The binder covered a largely hydrophobic surface of a STAS domain-containing protein from Bacillaceae, formed by a loop rich in proline and isoleucine, the adjoining strands, and a helix leading into the C-terminal tail.

Target sequence: MKGEESELEELRDEIRALNQKVTDCDQLIKDLSAPIIPSIVPETILIPFTGRLDADRFELMITKITEYTFSANVSTAVIDFTAISKKEIGEISIFGRYIENLTSTLKLMGVQVLFVGFTPAITQILAESGMAFVKELNTFSSFRTALQYLMKEKGMVFQKINES

Starting 90-residue minibinder: SLVSLSLEFRLGGRTVRTKVTVGPEQAVLILRRAIEHLLVYLDLVPSEKGRRIKRKVERLADRVFNAAPEDVDVEEVAAEIEEFSDEINQ

Here is the predicted structure of the unmutated complex.
């Protein structure tokens, strides 16, 4: 009788621990699912952000992007915030510092950073941060305008279609 | 709730190739960016054939950009993008 209740409590604790492990693994998978997508623009990558953006996620993303740019010839990163609203941001008060750290780290590696798809809420959070770097961010309202800018900057010219 | 996305398309002699396992929201975002590559390319290299293809791509864009991520058939949309790439290069 007393051993049965102790066994049930141990099983309950084990189930709780296993459920937490599953939750942690699922979150890790989502956080690590920040793919680096090449563009038709030379030396340019696209990084679509999704999921929660907290301190650990930002550091992991910076590490991943930095390692990629070390092994590949990258000069431009287009960071896509289209799927990020206020609710994905962990701590709003330090969000500006994470964006500053990301952009300054890539800049030190010779990588130009373009941001696309900032919502009005995100734009306002950055503006209200009072941080000077915000005025120097390269932001675009859409990915199409960012692509057009990059193609002009790189002097890209294409031949007519139908020249099989 | 992860999906497998495999996508390869060629524009202007350059190939974009990606194979990832991501959530449906991220997969749809990647598909949107690929569609936008097609649209920008077709605007920069105008032709009668390109204008016909662009109208078809615009219909695909309307379907994908306005659908909830869970309602988008990721494999089907990727295949359509690749078919447009092939048609552009014929």
């Amino acid at each position: 009788m007393k051993g049965e209740e102790s066994e049930l409590e141990e099983l309950r604790d084990e189930i709780r621990a296993l459920n937490q492990k599953v939750t942690d693994c699922d979150q890790l998978i989502k956080d690590l699912s920040a793919p680096i997508i090449p563009s038709i623009v030379p030396e340019t990558i696209l990084i679509p952000f999704t999921g929660r953006l907290d301190a650990d996620r930002f550091e992991l993303m910076i590490t991943k992007i930095t390692e990629y740019t070390f092994s590949a010839n990258v000069s431009t990163a287009v960071i896509d915030f289209t799927a990020i609203s206020k609710k994905e941001i962990g701590e709003i008060s330090i969000f500006g510092r994470y964006i500053e750290n990301l952009t300054s780290t890539l800049k030190l590696m010779g990588v130009q950073v373009l941001f696309v798809g900032f919502t009005p809420a995100i734009t306002q959070i950055l503006a209200e941060s009072g941080m000077a770097f915000v005025k120097e961010l390269n932001t675009f309202s859409s990915f199409r305008t960012a692509l057009q800018y990059l193609m002009k900057e790189k002097g890209m010219v294409f031949q007519k279609i139908n020249e099989s | 709730s992860l999906v497998s996305l495999s996508l390869e398309f060629r524009l202007g002699g350059r190939t974009v190739r990606t194979k990832v396992t991501v959530g449906p929201e991220q997969a749809v975002l990647i598909l949107r960016r690929a569609i936008e590559h097609l649209l920008v390319y077709l605007d920069l290299v105008p032709s009668e054939k390109g204008r016909r293809i662009k109208r078809k791509v615009e219909r695909l864009a309307d379907r994908v950009f306005n659908a909830a991520p869970e309602d988008v058939d990721v494999e089907e949309v990727a295949a359509e993008i690749e078919e447009f790439s092939d048609e552009i290069n014929q």

The binder's first helix lay across this surface, from target Thr50 past Asp80 to Phe143, Arg144 and Met151. Its strands covered the target loop from Pro35 to Pro42, and the loop after its first helix reached the tail. All structures and effects reported here were computed with a structural model and, though plausible, have not been checked by experiment.

## Mutant 1: Glu36Asp

Predicted affinity increased with Glu36Asp, and this mutant became the current lead. Both side chains, on the binder's first helix, rested against target Phe143 and Arg144, but aspartate also formed a salt bridge with Arg144. The shorter acid probably placed its charge better, outweighing a lost contact between binder Leu29 and target Thr82.

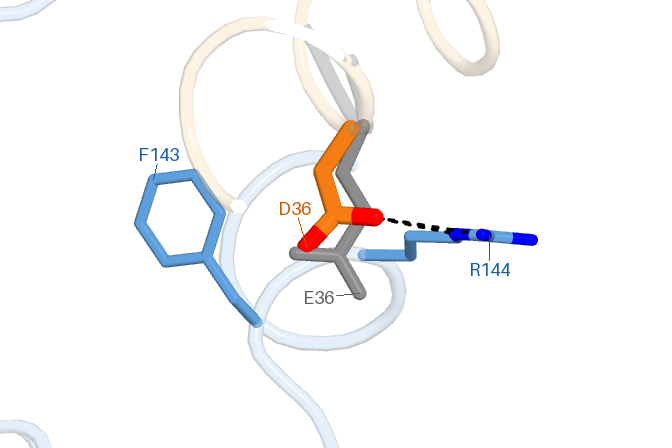
Glu36Asp beside target Phe143 and Arg144, with the old side chain in gray, the new one in orange and target residues in blue. The close-ups each come from a single predicted structure, whose polar contacts are dashed; some don't hold up in repeat predictions, and the text doesn't count them.

## Mutant 2: Ser47Thr

Ser47Thr left predicted binding about the same and was not kept. This loop serine had only grazed target Ile161 and Glu163, and threonine made no lasting contact, suggesting that the position contributed little.

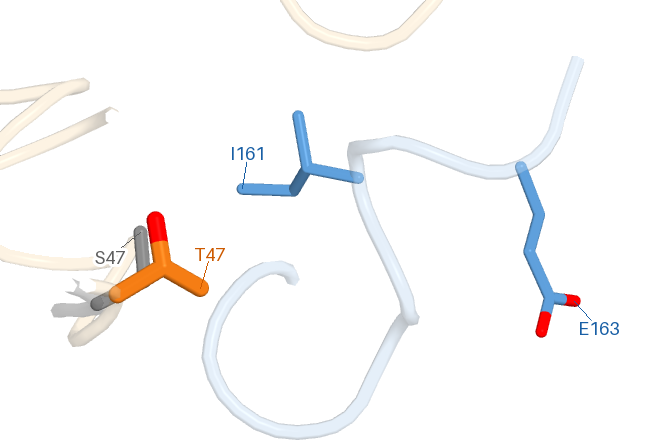
Ser47Thr with target Ile161 and Glu163.

## Mutant 3: Leu11Phe

Leu11Phe, in the first strand, was inferior to the current lead by the score. Either residue contacted target Ile40, so the ring found no new partner. Meanwhile binder Glu25 lost target Thr50 and binder Val45 lost target Phe158, perhaps because the added bulk shifted the binder.

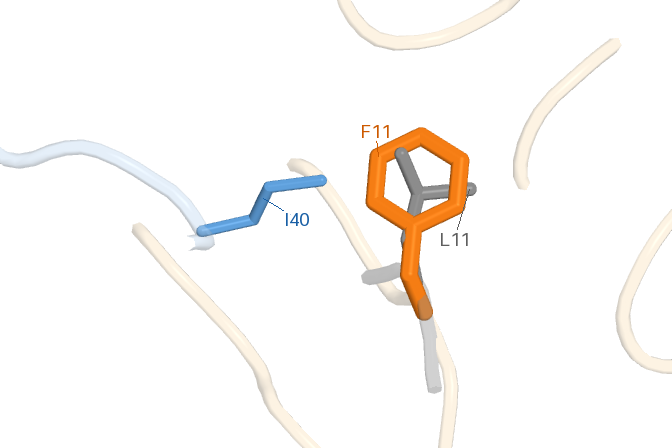
Leu11Phe beside target Ile40.

## Mutant 4: Val40Asp

Predicted binding was far weaker with Val40Asp. Valine, on the first helix, had nestled among target Arg144, Leu147, Gln148 and Met151. Aspartate held none of these contacts, and the binder adopted a different pose. The cost of burying a charge against leucine and methionine was the likely cause.

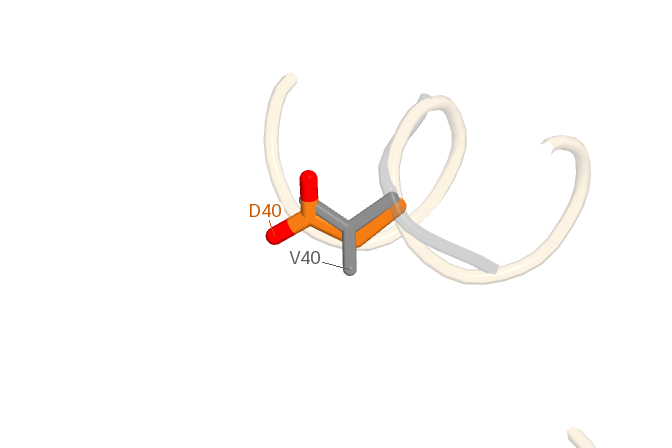
Val40Asp, with the old binder superimposed on the new pose and no target residue near enough to draw.

## Mutant 5: His37Asn

His37Asn was predicted to diminish binding greatly. From the first helix, histidine had hydrogen-bonded to target Ser39 while fitting against Ile40, Phe143 and Leu147. With asparagine, the binder could not be placed reliably. The smaller amide probably could not span the gap between the target's loop and helix.

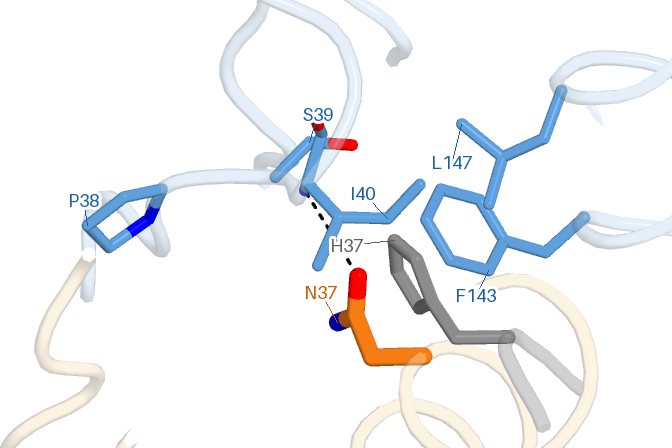
His37Asn among target Ser39, Ile40, Phe143 and Leu147.

## Mutant 6: Glu25Pro

With Glu25Pro, predicted affinity decreased. Glutamate, early in the first helix, had leaned on target Thr50, which proline hardly reached. The reduced contact, or proline's constraint on the backbone, may have been responsible.

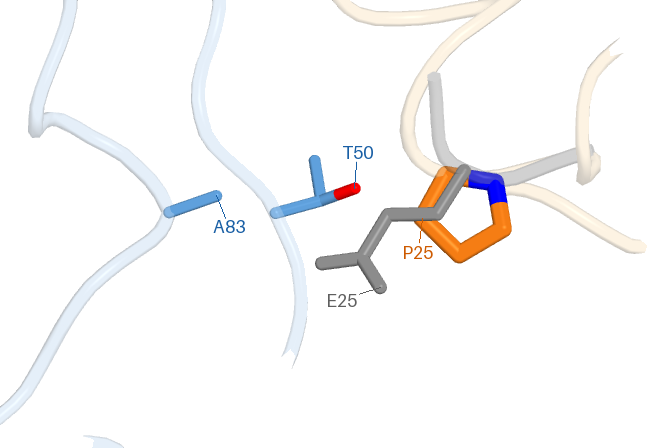
Glu25Pro near target Thr50 and Ala83.

## Mutant 7: Val22Leu

Val22Leu, in the second strand, gave weaker predicted binding. Valine had only brushed target Leu32 and Pro35, whereas leucine settled against Pro35. However, binder Leu44 lost target Phe158 at the far end of the interface, so the closer local fit may have disturbed the overall seating.

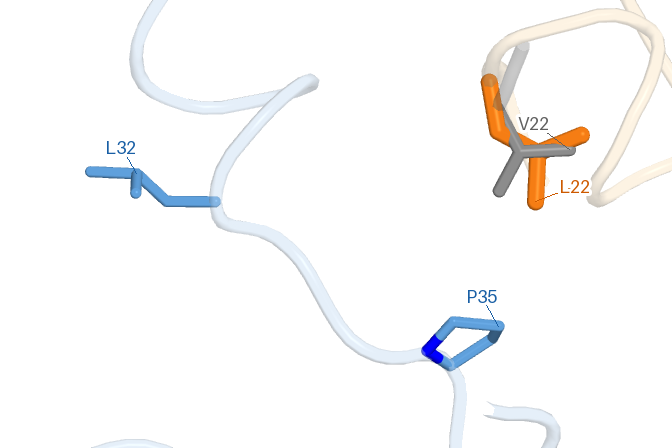
Val22Leu beside target Leu32 and Pro35.

## Mutant 8: Ile30Phe

Ile30Phe was predicted to boost binding and joined Asp36 in the current lead. Isoleucine, on the first helix, had contacted target Ile37; phenylalanine reached Pro35 too, and binder Arg33 gained contact with target Ile37. Broader coverage of this hydrophobic loop plausibly offset the contacts lost by binder Glu25 and Gln26 with target Thr50, and by binder Tyr41 with target Phe158.

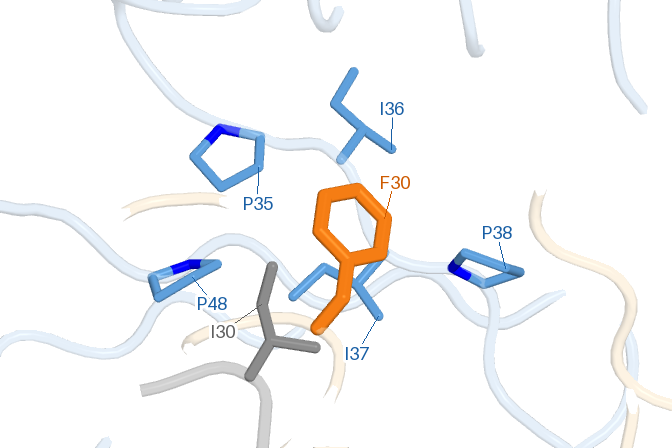
Ile30Phe with target Pro35, Ile37 and Pro48.

## Mutant 9: Gln26Arg

Predicted affinity decreased sharply with Gln26Arg, in the first helix. Glutamine had hydrogen-bonded to the target backbone at Asp31 and Leu32. Arginine bonded to the backbone of target Lys30, Asp31 and Ser33, and to Thr50, but approached the like charge of target Arg57. Binder Arg33 also lost target Ile37. These mixed shifts did not clearly explain so large a drop.

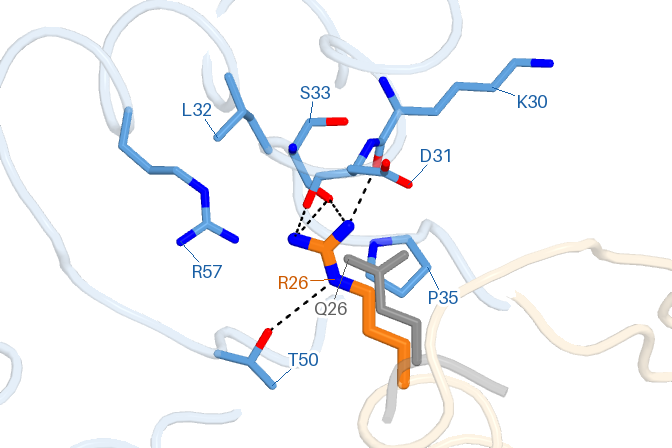
Gln26Arg among target Lys30, Asp31, Ser33, Thr50 and Arg57.

## Mutant 10: Leu11Arg and Leu44Glu

Together, Leu11Arg and Leu44Glu were far inferior by the score. Binder Leu11 had covered target Ile40, and binder Leu44, late in the first helix, had met target Gln148 and Met151. The mutant had no dependable binding position. Both changes put charges at hydrophobic contacts, a likely penalty, but their effects could not be separated.

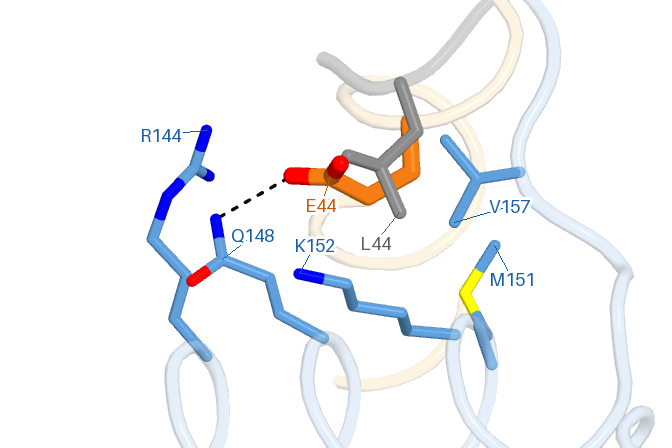
Leu44Glu near target Arg144, Gln148 and Met151.

## Mutant 11: Pro46Tyr

Pro46Tyr made predicted binding much weaker. The loop proline had no stable target contact, and tyrosine only skimmed target Lys160. Elsewhere, contacts with target Thr50 and Phe158 were gained, while others with Ile37 and Met151 were lost. Proline may have supported the loop's shape, though the contacts left the cause unclear.

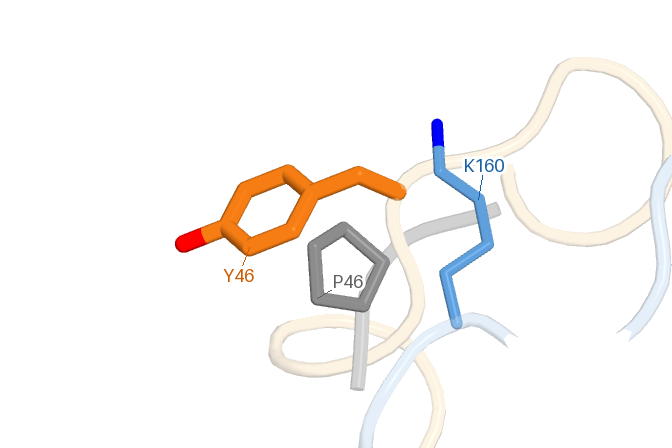
Pro46Tyr near target Lys160.

## Mutant 12: Arg33Tyr

Arg33Tyr was superior by the score and was added to the current lead. Arginine, midway along the first helix, had formed a salt bridge with target Asp80 and touched Ile37, Leu46 and Phe143. Tyrosine kept those hydrophobic partners, added target Pro48 and hydrogen-bonded to Asp80. A ring with a polar tip appeared to suit this mostly nonpolar site. Binder Gln26 also gained a hydrogen bond to target Thr50, and binder Phe30 reached target Pro48.

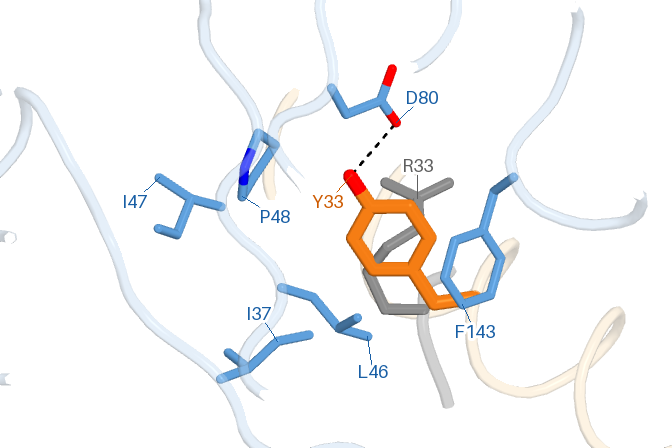
Arg33Tyr among target Ile37, Leu46, Pro48, Asp80 and Phe143.

## Mutant 13: Gln26Glu and Phe30Ile

Combining Gln26Glu with the reversion Phe30Ile increased predicted affinity, and both entered the current lead. Glutamate kept the hydrogen bond to target Thr50 but gave up Leu32 and Pro35, while isoleucine retained only target Ile37. Binder His37 gained a hydrogen bond to the backbone of target Ile40, although binder Phe9 and Tyr33 lost target Ile40 and Ile37, respectively. The helix may have seated better, but neither change could be credited alone.

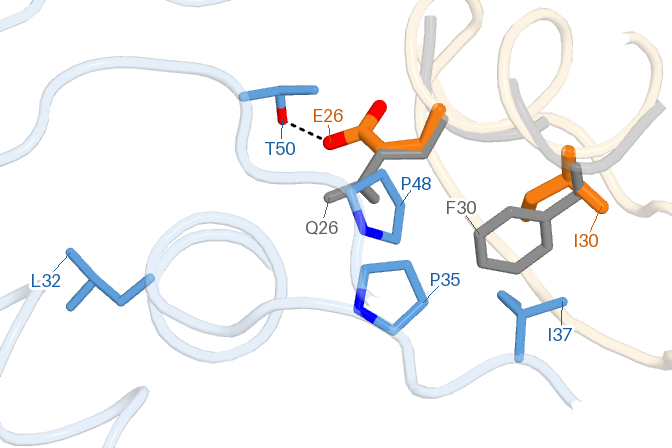
Gln26Glu and Phe30Ile with target Leu32, Pro35, Ile37, Pro48 and Thr50.

## Mutant 14: Glu26Gln and Tyr41Phe

Predicted affinity was essentially unchanged by Glu26Gln with Tyr41Phe, so the current lead stood. Glutamine kept the bond to target Thr50, touched Pro35 and bonded to the backbone of Leu32 and Pro48. On the first helix, Tyr41 had rested on target Phe158, whereas phenylalanine merely grazed target Met151. The effects may have been small or have cancelled.

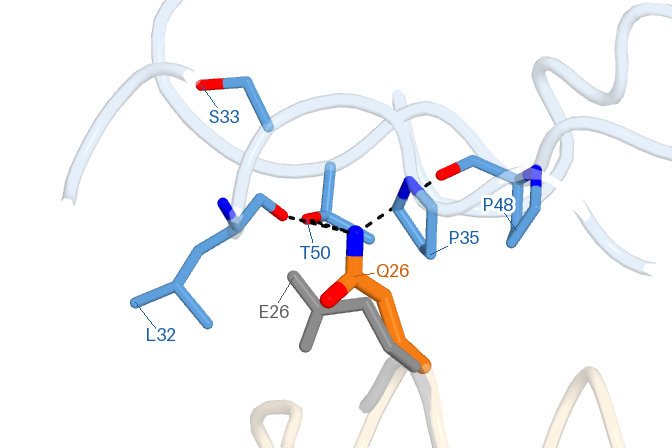
Glu26Gln with target Leu32, Pro35, Pro48 and Thr50.

## Mutant 15: Ile30Met and Phe65Asp

The pair Ile30Met and Phe65Asp was predicted to diminish binding severely. Methionine preserved the contact with target Ile37. Binder Phe65, in the second helix, had scarcely reached target Arg144, and aspartate made no persistent contact. Binder Leu39 and Val40 gained contact with that arginine, but Asp36 lost its salt bridge to it. Replacing an aromatic residue with a charge may have unsettled the binder's own packing, although neither change was tested alone.

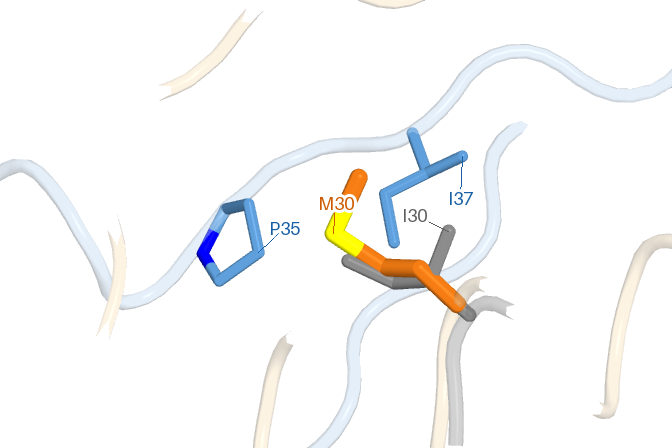
Ile30Met beside target Pro35 and Ile37.

## Mutant 16: Glu26Lys

Glu26Lys was level with the current lead by the score and was not adopted. Lysine traded the hydrogen bond to target Thr50 for bonds to the backbone of Leu32 and Ser33, and lay against Pro35 and Thr50. Its closeness to target Arg57 carried no evident net cost, suggesting that charge alone did not explain the earlier Gln26Arg result.

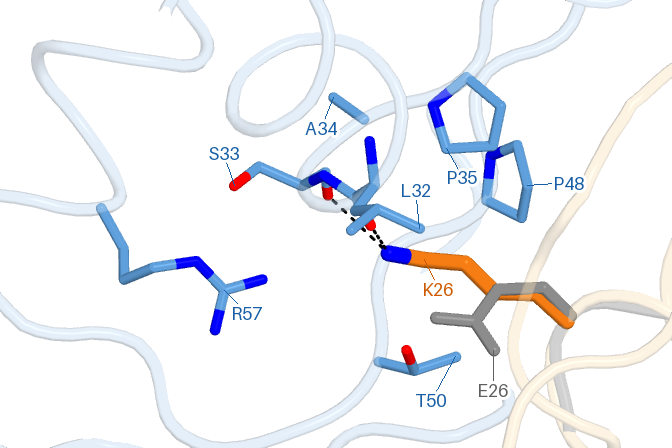
Glu26Lys among target Leu32, Ser33, Pro35, Thr50 and Arg57.

## Mutant 17: Thr18Phe and His37Met

Predicted binding was weaker with Thr18Phe and His37Met. On the second strand, phenylalanine added target Pro38 to the existing Ile37 contact, while binder Arg14 lost target Ile40. Methionine filled histidine's site but lacked its hydrogen bonds to target Ser39 and the Ile40 backbone. Their loss was a plausible cause, though the paired changes prevented firm attribution.

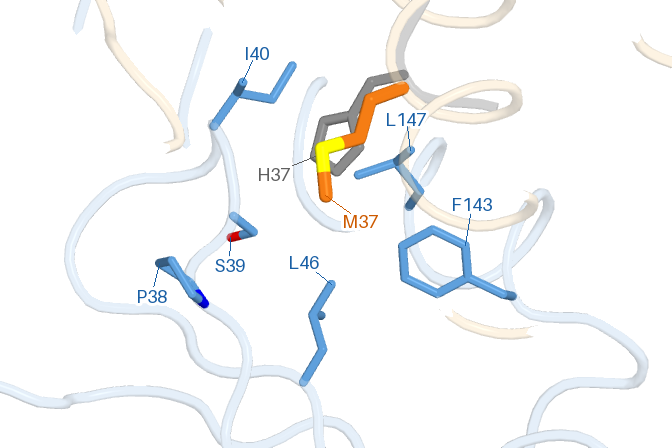
His37Met among target Ser39, Ile40, Phe143 and Leu147.

## Final design and target preferences

Mutant 13 was the best design, differing from the start by Gln26Glu, Arg33Tyr and Glu36Asp. Its predicted binding was far stronger than the starting design's, and its interface was modelled with confidence.

Final sequence: SLVSLSLEFRLGGRTVRTKVTVGPEEAVLILRYAIDHLLVYLDLVPSEKGRRIKRKVERLADRVFNAAPEDVDVEEVAAEIEEFSDEINQ

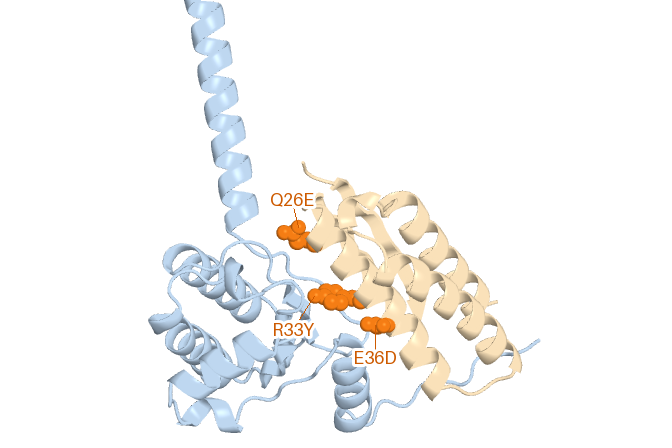
The final complex, with the target in pale blue, the binder in pale orange and side chains that differ from the start as orange spheres.

The predictions favored an interface carried by the binder's first helix, combining hydrophobic packing with well-placed polar groups. They preferred tyrosine at position 33, bonding to target Asp80; aspartate at 36, pairing with target Arg144; and histidine at 37, both filling space and bonding to the target loop. Small, nonpolar valine suited position 40, against target Leu147 and Met151.

Around this core, the favored design kept binder Leu11, Val22, Ile30 and Leu44 on hydrophobic patches. Phenylalanine at 30 helped in one background but was not required, and position 26 accepted glutamate or lysine, although arginine fared badly in an earlier lead. The predictions argued against charges at hydrophobic contacts, extra bulk at binder positions 11 and 22, proline at 25, and tyrosine in place of binder Pro46, even though that proline lay outside the interface.